A surface rich in alanine, glycine and serine offers a binder few large side chains to grip, so recognition must draw on exposed backbone and scattered nonpolar groups. This site on a DUF1330 domain-containing protein from Actinomycetota posed that problem, with a helix of mostly small residues beside strands bearing proline, isoleucine and arginine.

The target sequence was: MAALFIAQVQVDDADAYGAYSAAAGASIGTHSARPKAITDDPVVVEGSWHGPRTIVLEFDDVDAAKAWYYSDEYQEAKKLRESGVVVNAVIVPCF

The starting minibinder, of 93 residues, was: NKLKEEIKKVLEEALKVAEEAIKKHKNAQLEFLRDFLKGLIQAGVFSEKAVKNFKRNVKDFYENGILDEEEFKEFIKLIEKLEILVKELKKEQ

In silico complex, binder last:
């Protein structure tokens, strides 16, 4: 059963986001994340949507997504976005 | 190490292809390839797994219309070089 990492990303500091994103790239390469959606323009059909940058990454299962998220590589990259970037994210089991 | 320098050069060529594709297309998903390649270059750890994941993502992007045929052919040419080089690097270890 696959899993999706779904993130709403508000970028207040483009330089911080760029540094984070590049540093996170190596963690993506070693953990086999598959991009499914990346957009600054999600179509909001109800309520409000935070971000608006929306990212969906697919993993082989929930355990793989957790292994990536909690990896030393990703957690070090995440430090680069502790200021100037606001992220809400979930891991969702999927088909 | 001469193999690591060659791998880095090929990754830098791939990064240029991704950057040109970003300028050509309005598609944020190409930023994923750019940042992935930047990450590999910055980390300096060149593995068969990373090249396999790179190839899979390039194929998926082409199949879904994110990359055009010329960009796809350029990426595949570079990836095939990377496949040889990372195998040679592994033999030295």
């Amino acid at each position: 059963m696959a899993a999706l990492f779904i993130a709403q990303v508000q970028v207040d500091d483009a330089d911080a986001y760029g540094a984070y994103s590049a540093a996170a790239g190596a963690s993506i390469g070693t953990h086999s994340a598959r991009p499914k959606a990346i957009t600054d323009d999600p179509v909001v059909v109800e309520g409000s949507w935070h971000g608006p940058r929306t990212i969906v990454l697919e993993f082989d299962d929930v355990d793989a997504a957790k292994a990536w998220y909690y990896s030393d590589e990703y957690q070090e990259a995440k430090k680069l976005r502790e200021s100037g970037v606001v992220v809400n994210a979930v891991i969702v089991p999927c088909f | 190490n001469k193999l690591k320098e060659e791998i880095k050069k090929v990754l830098e060529e791939a990064l240029k292809v991704a950057e040109e594709a970003i300028k050509k297309h309005k598609n944020a998903q190409l930023e994923f390839l750019r940042d992935f390649l930047k990450g590999l270059i910055q980390a300096g750890v060149f593995s068969e797994k990373a090249v396999k994941n790179f190839k899979r993502n390039v194929k998926d992007f082409y199949e879904n219309g994110i990359l055009d045929e010329e960009e796809f052919k350029e990426f595949i040419k570079l990836i095939e070089k990377l496949e040889i080089l990372v195998k040679e690097l592994k033999k030295e270890q």

All structures and effects on binding here were a prediction model's presumably reasonable estimates, and none was measured. The binder met the target through its second and third helices. Each trial changed the parent sequence, meaning the best design up to that point, and was judged against it.

With A28→V, the first trial, the complex was predicted to be more stable. Both side chains rested against target I38 from the binder's second helix, and valine's extra methyl groups probably made that nonpolar contact fuller. V28 entered the parent sequence.

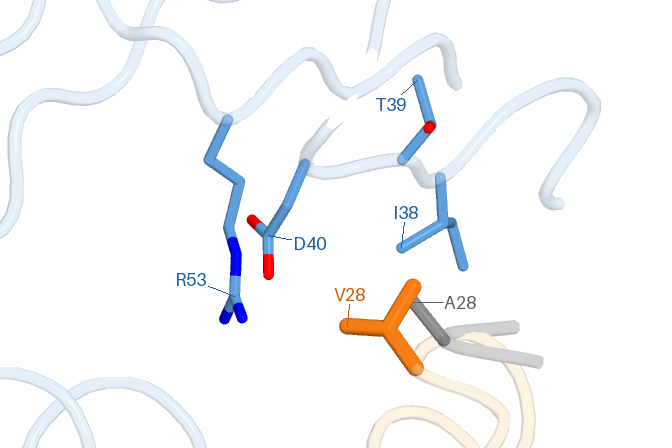
A28→V is shown with target I38, T39, D40 and R53, the old side chain in gray, the new in orange and the target in blue. These views use one predicted model apiece and draw its polar contacts as dashes; the description keeps to bonds found in a majority of the models.

In trial 2, R56→M + F61→L was expected to weaken the complex greatly. These third-helix residues had lain against target R34 and P35, respectively, and neither replacement held a steady contact. Binder N53 also lost its hydrogen bonds to target G29 and S32. Removing a positive charge near R34 apparently could not repay these losses.

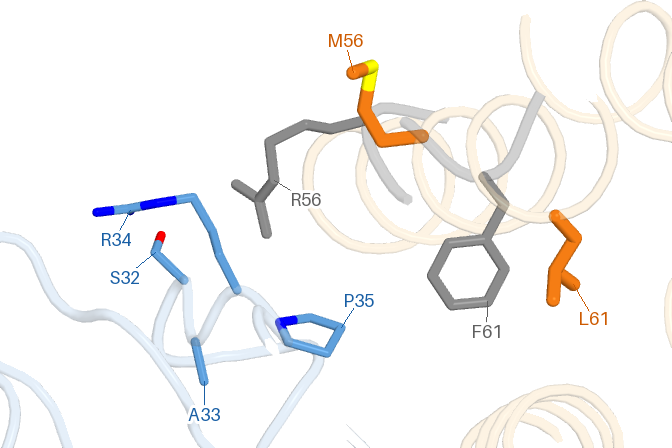
R56→M + F61→L is shown with target S32, A33, R34 and P35.

The predicted effect of E88→K, in trial 3, was neither stronger nor weaker binding. This fourth-helix position made no lasting contact with the target with either charge, and E88 was retained.

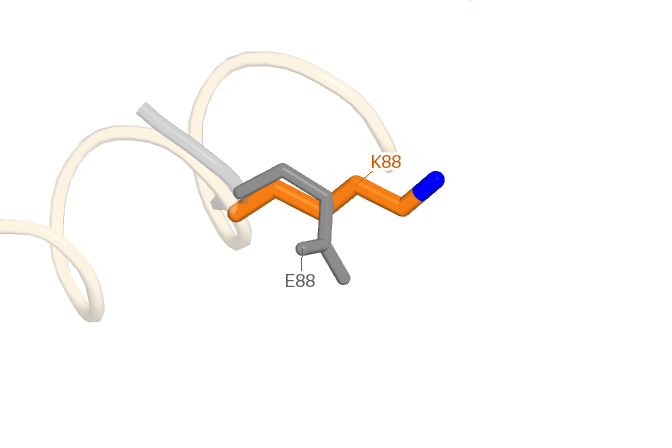
E88→K is shown, with no target residue near enough to draw.

For Q42→E + R56→K, trial 4 ended in a prediction of poorer binding. Binder Q42, on the second helix, had grazed target A22 and A23, and glutamate lost that touch. Lysine kept the charge at position 56 but scarcely reached target R34. A new contact between binder F32 and target L57 evidently did not compensate.

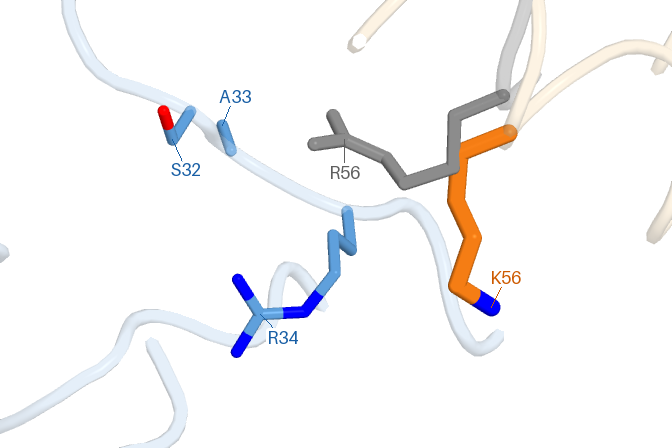
R56→K is shown with target S32, A33 and R34.

Modelled binding moved downward after R56→Y + F61→W in trial 5. The new rings only brushed target K36 and I38, in place of the packing on R34 and P35. Binder F36, K38 and K49 also lost contacts, suggesting that the bulkier pair shifted the fit more widely.

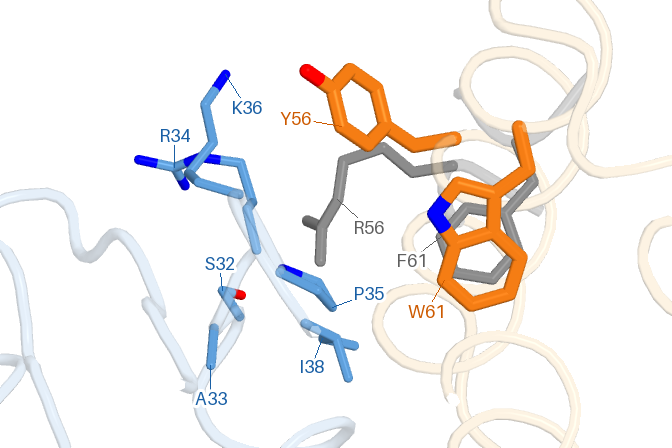
R56→Y + F61→W is shown with target R34, P35, K36 and I38.

When the binder acquired E31→D in trial 6, the computed complex became less stable. From the second helix, E31 had formed a salt bridge with target R53, which aspartate hardly touched. The charge was the same but the side chain was one methylene shorter, so reach appeared to matter.

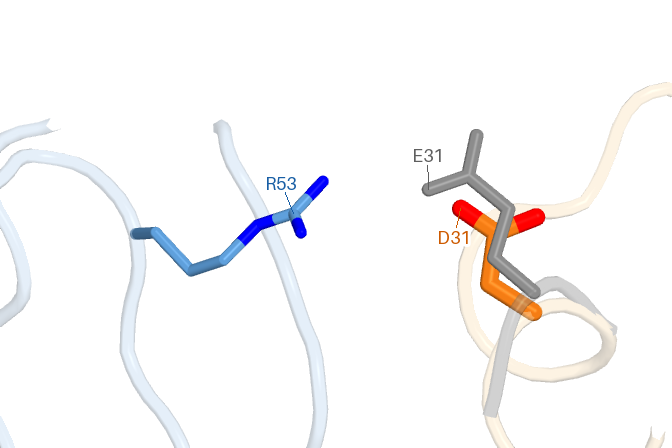
E31→D is shown with target R53.

Trial 7, R56→K alone, was expected to weaken the complex. Packing against target R34 faded, binder N53 lost target S32, and binder F61 lost target P35. Flat guanidinium groups can stack despite their like charges, which may explain why arginine suited this position better than lysine did.

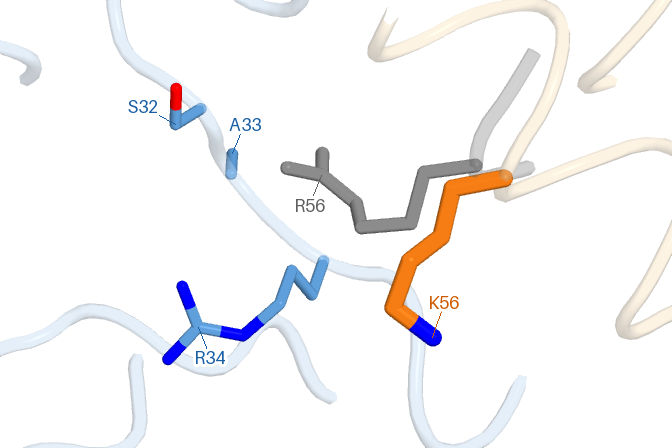
R56→K is shown beside target S32, A33 and R34.

In trial 8, the predicted result of D35→Y + F61→I was much weaker binding. Binder D35, on the second helix, had hydrogen-bonded to target S21 and nestled against S21 and A22, while F61 covered target P35. The variant could not be placed reliably on the target, so its contacts offered no explanation.

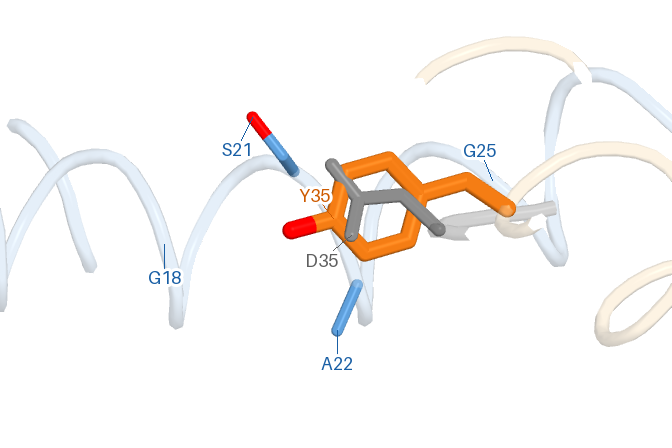
D35→Y is shown with target G18, S21, A22 and G25.

The prediction for Q29→T + Q42→E, in trial 9, was essentially unaffected binding. On the second helix, threonine preserved glutamine's packing on target I38 and added a hydrogen bond to its backbone, while E42 remained marginal. However, binder V28 traded target I38 for T39, and binder D35 lost target A22. Gains and losses may have cancelled, and neither change was kept.

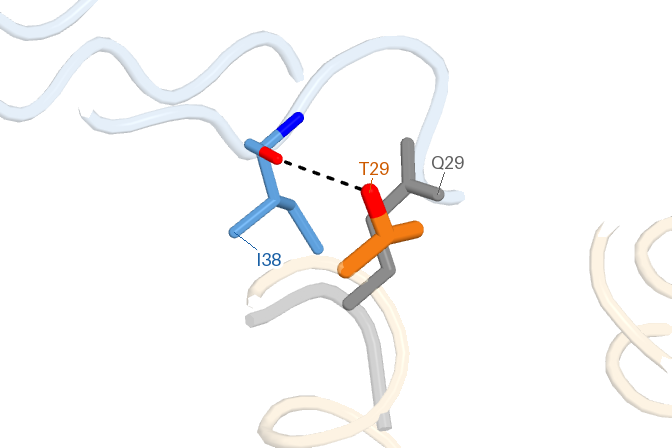
Q29→T is shown with target I38.

According to the model, binding fell after Q42→I in trial 10. Glutamine had lightly touched target A22 and A23, and isoleucine just reached A22. Such faint contacts did not explain the decline, although a branched nonpolar residue may be poorly suited to a helix at the interface rim.

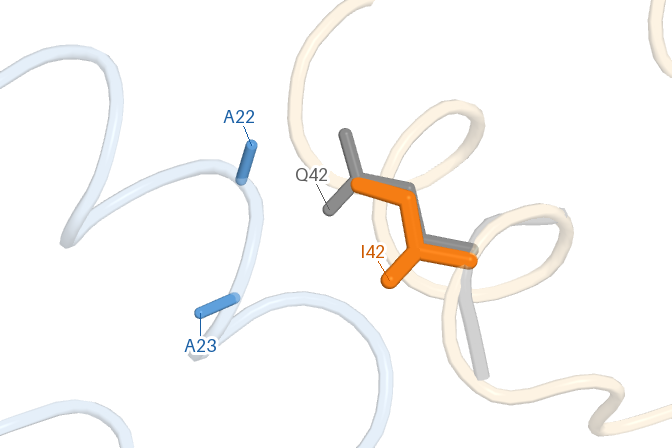
Q42→I is shown with target A22 and A23.

Given F32→I + Q42→K in trial 11, the complex was predicted to be far less stable. The ring of binder F32 had spanned target I28, P35 and I38, whereas Q42 was peripheral. No dependable bound arrangement emerged. Loss of the ring from that nonpolar patch was a plausible cause, but the lysine's share could not be separated.

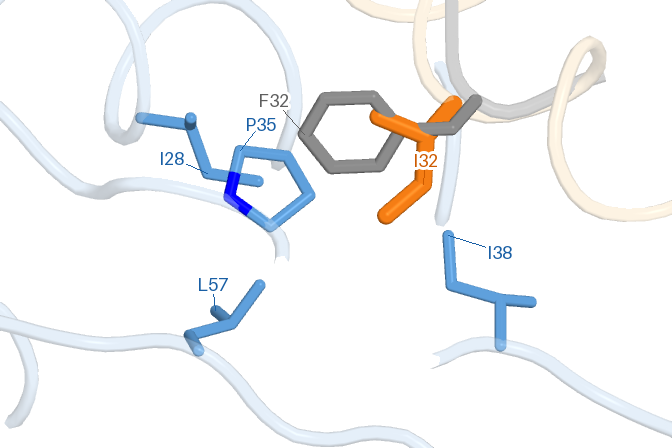
F32→I is shown with target I28, P35, I38 and L57.

In trial 12, K49→E + A50→P was expected to leave the complex about as stable as before. On the third helix, K49 had packed against target T30 and donated a hydrogen bond to its backbone; glutamate merely skimmed target G29 and S32. Proline met G29 more closely than alanine had, and binder R56 gained a hydrogen bond to S32, perhaps balancing the loss. The parent sequence stood.

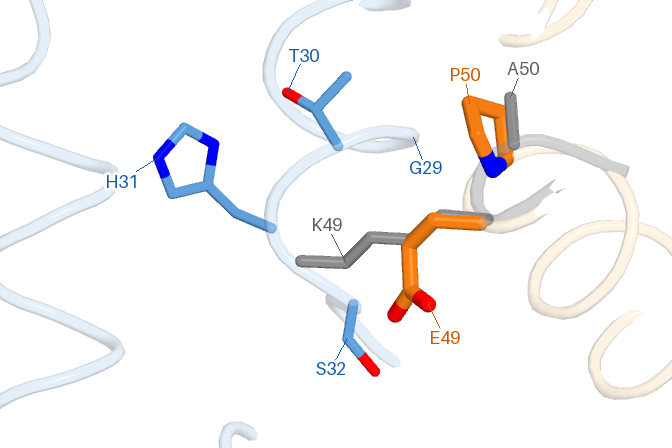
K49→E + A50→P is shown with target G29, T30, H31 and S32.

A50→H, in trial 13, was predicted to make binding neither stronger nor weaker. Histidine turned a glancing contact with target G29 into packing on G29 and T30, but binder F36 lost target I28 and binder K38 lost target A22. Contact seemed to have been redistributed, and A50 stayed.

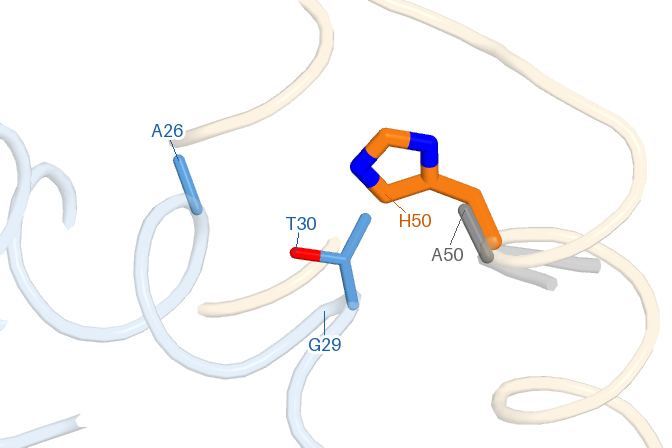
A50→H is shown with target A26, G29 and T30.

The computed verdict on K49→I + N57→D, in trial 14, was little difference in binding. Isoleucine still lay against target T30, without lysine's hydrogen bond, and D57 on the third helix settled against target P35, which asparagine had only grazed. Binder R56 no longer held its charge close to target R34, but binder N53 lost target S32. The pair was not carried forward.

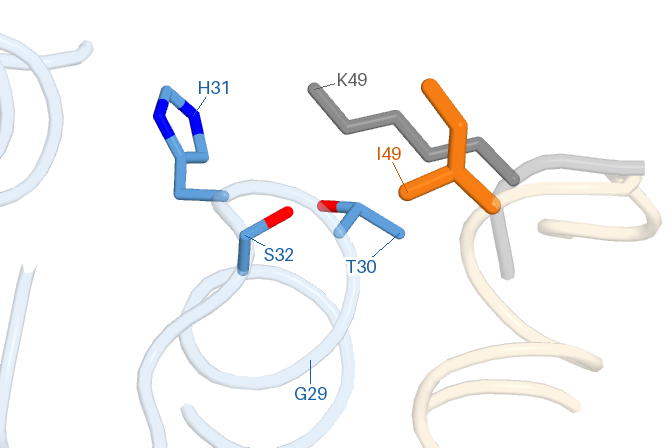
K49→I is shown with target G29, T30, H31 and S32.

Predicted binding dropped sharply after D35→Q + G39→H in trial 15. Binder G39, a helical turn from D35 and its bond to target S21, had made a backbone-to-backbone hydrogen bond with target A22. So close an approach probably left little room for histidine, but the variant's placement was too uncertain to show this, and either change could have contributed.

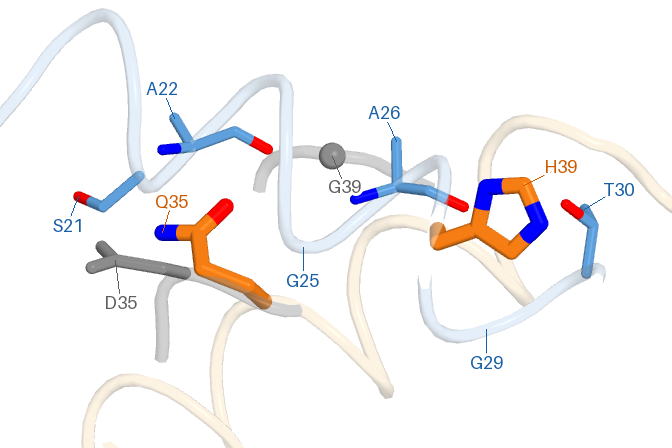
D35→Q + G39→H is shown with target S21, A22, G25 and A26.

With D35→E alone, in trial 16, the modelled complex was less stable. Glutamate still touched target S21, but its hydrogen bond went to the backbone of target A22 instead. The longer acid apparently overshot a partner that aspartate met well, the converse of the situation at binder position 31.

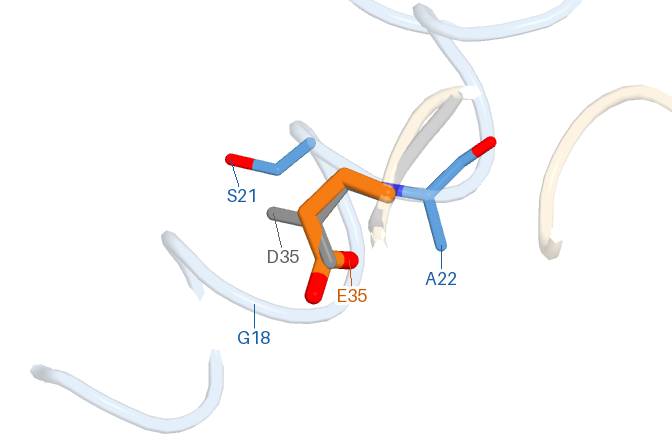
D35→E is shown with target G18, S21 and A22.

Trial 17, E31→Q + F61→L, was expected to weaken the complex severely. Neutral glutamine lost the salt bridge to target R53, and leucine again failed to hold target P35. Both losses probably mattered, although this trial could not apportion them.

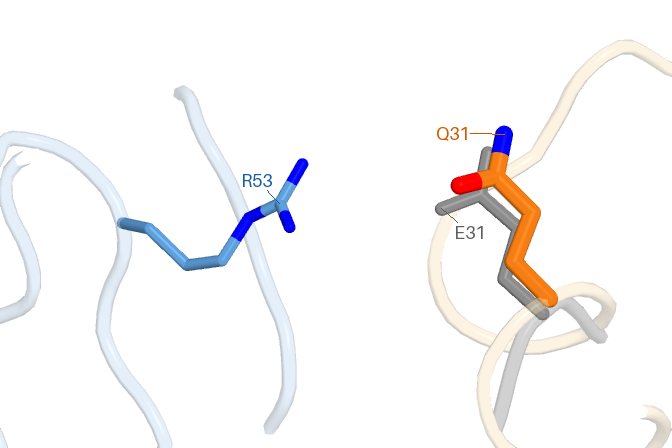
E31→Q is shown with target R53.

The expected effect of D35→E + F61→Q, in trial 18, was far weaker binding. The original residues had engaged target S21 and P35, and no trustworthy bound structure was obtained for their replacements. Because D35→E alone had cost less, exchanging the aromatic ring for a polar amide probably added to the damage.

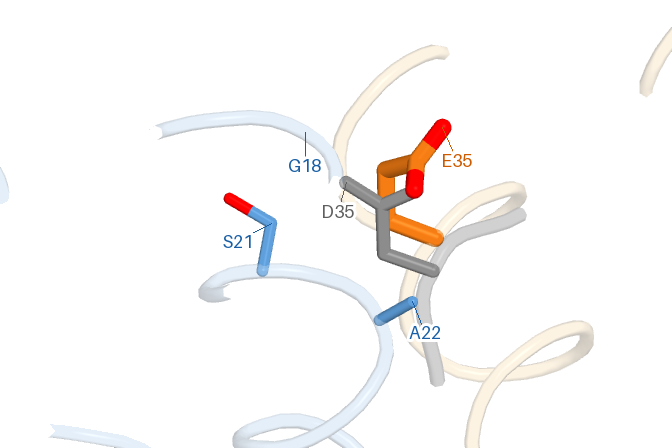
D35→E is shown beside target G18, S21 and A22.

In trial 19, modelled binding after F36→V + K49→I rose far above that of the parent sequence. On the second helix, F36 had pressed on target I28 and G29, whereas valine only brushed G25, I28 and G29. I49 gave up the hydrogen bond to target T30 and lay lightly against G29 and T30. Meanwhile, binder R56 replaced N53 as the hydrogen-bond partner of target S32, and binder N57 bonded to the backbone of target A33. Less bulk against the target helix may have let the third helix sit better along this loop. K49→I had been neutral alongside N57→D, but neither of the present changes was tested alone, so the gain belonged to the pair. Both were kept.

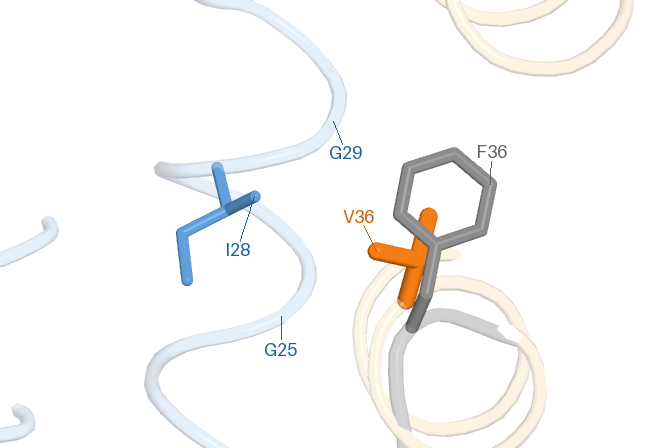
F36→V is shown with target G25, I28 and G29.

The best design overall carried A28→V + F36→V + K49→I and was predicted to bind far better than the start, with a confidently modelled interface. Its sequence was: NKLKEEIKKVLEEALKVAEEAIKKHKNVQLEFLRDVLKGLIQAGVFSEIAVKNFKRNVKDFYENGILDEEEFKEFIKLIEKLEILVKELKKEQ

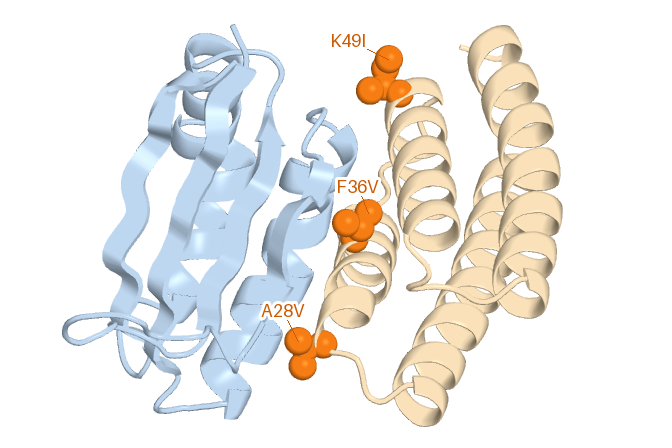
The final complex is shown with the target in pale blue, the binder in pale orange and the side chains changed from the start as orange spheres.

Taken together, the predictions favored a nonpolar center, with binder V28 against target I38, F32 across target I28, P35 and I38, and F61 on target P35. Support for both phenylalanines came only from combined changes. Around this center they favored acids of matched length, the longer E31 for target R53 and the shorter D35 for target S21. Binder G39 allowed a close backbone approach to target A22, while binder N53, R56 and N57 supplied hydrogen bonds along the target stretch from G29 to A33. Valine at binder position 36 was favored together with isoleucine at 49, and glutamine was preferred to isoleucine at 42.

The changes to avoid, by these predictions, were swapping one acid for the other, giving up the rings at 32 and 61, and replacing R56 merely because it faced another arginine. Bulky residues at 35 and 39, opposite the small side chains of the target helix, also appeared only in designs that fared badly.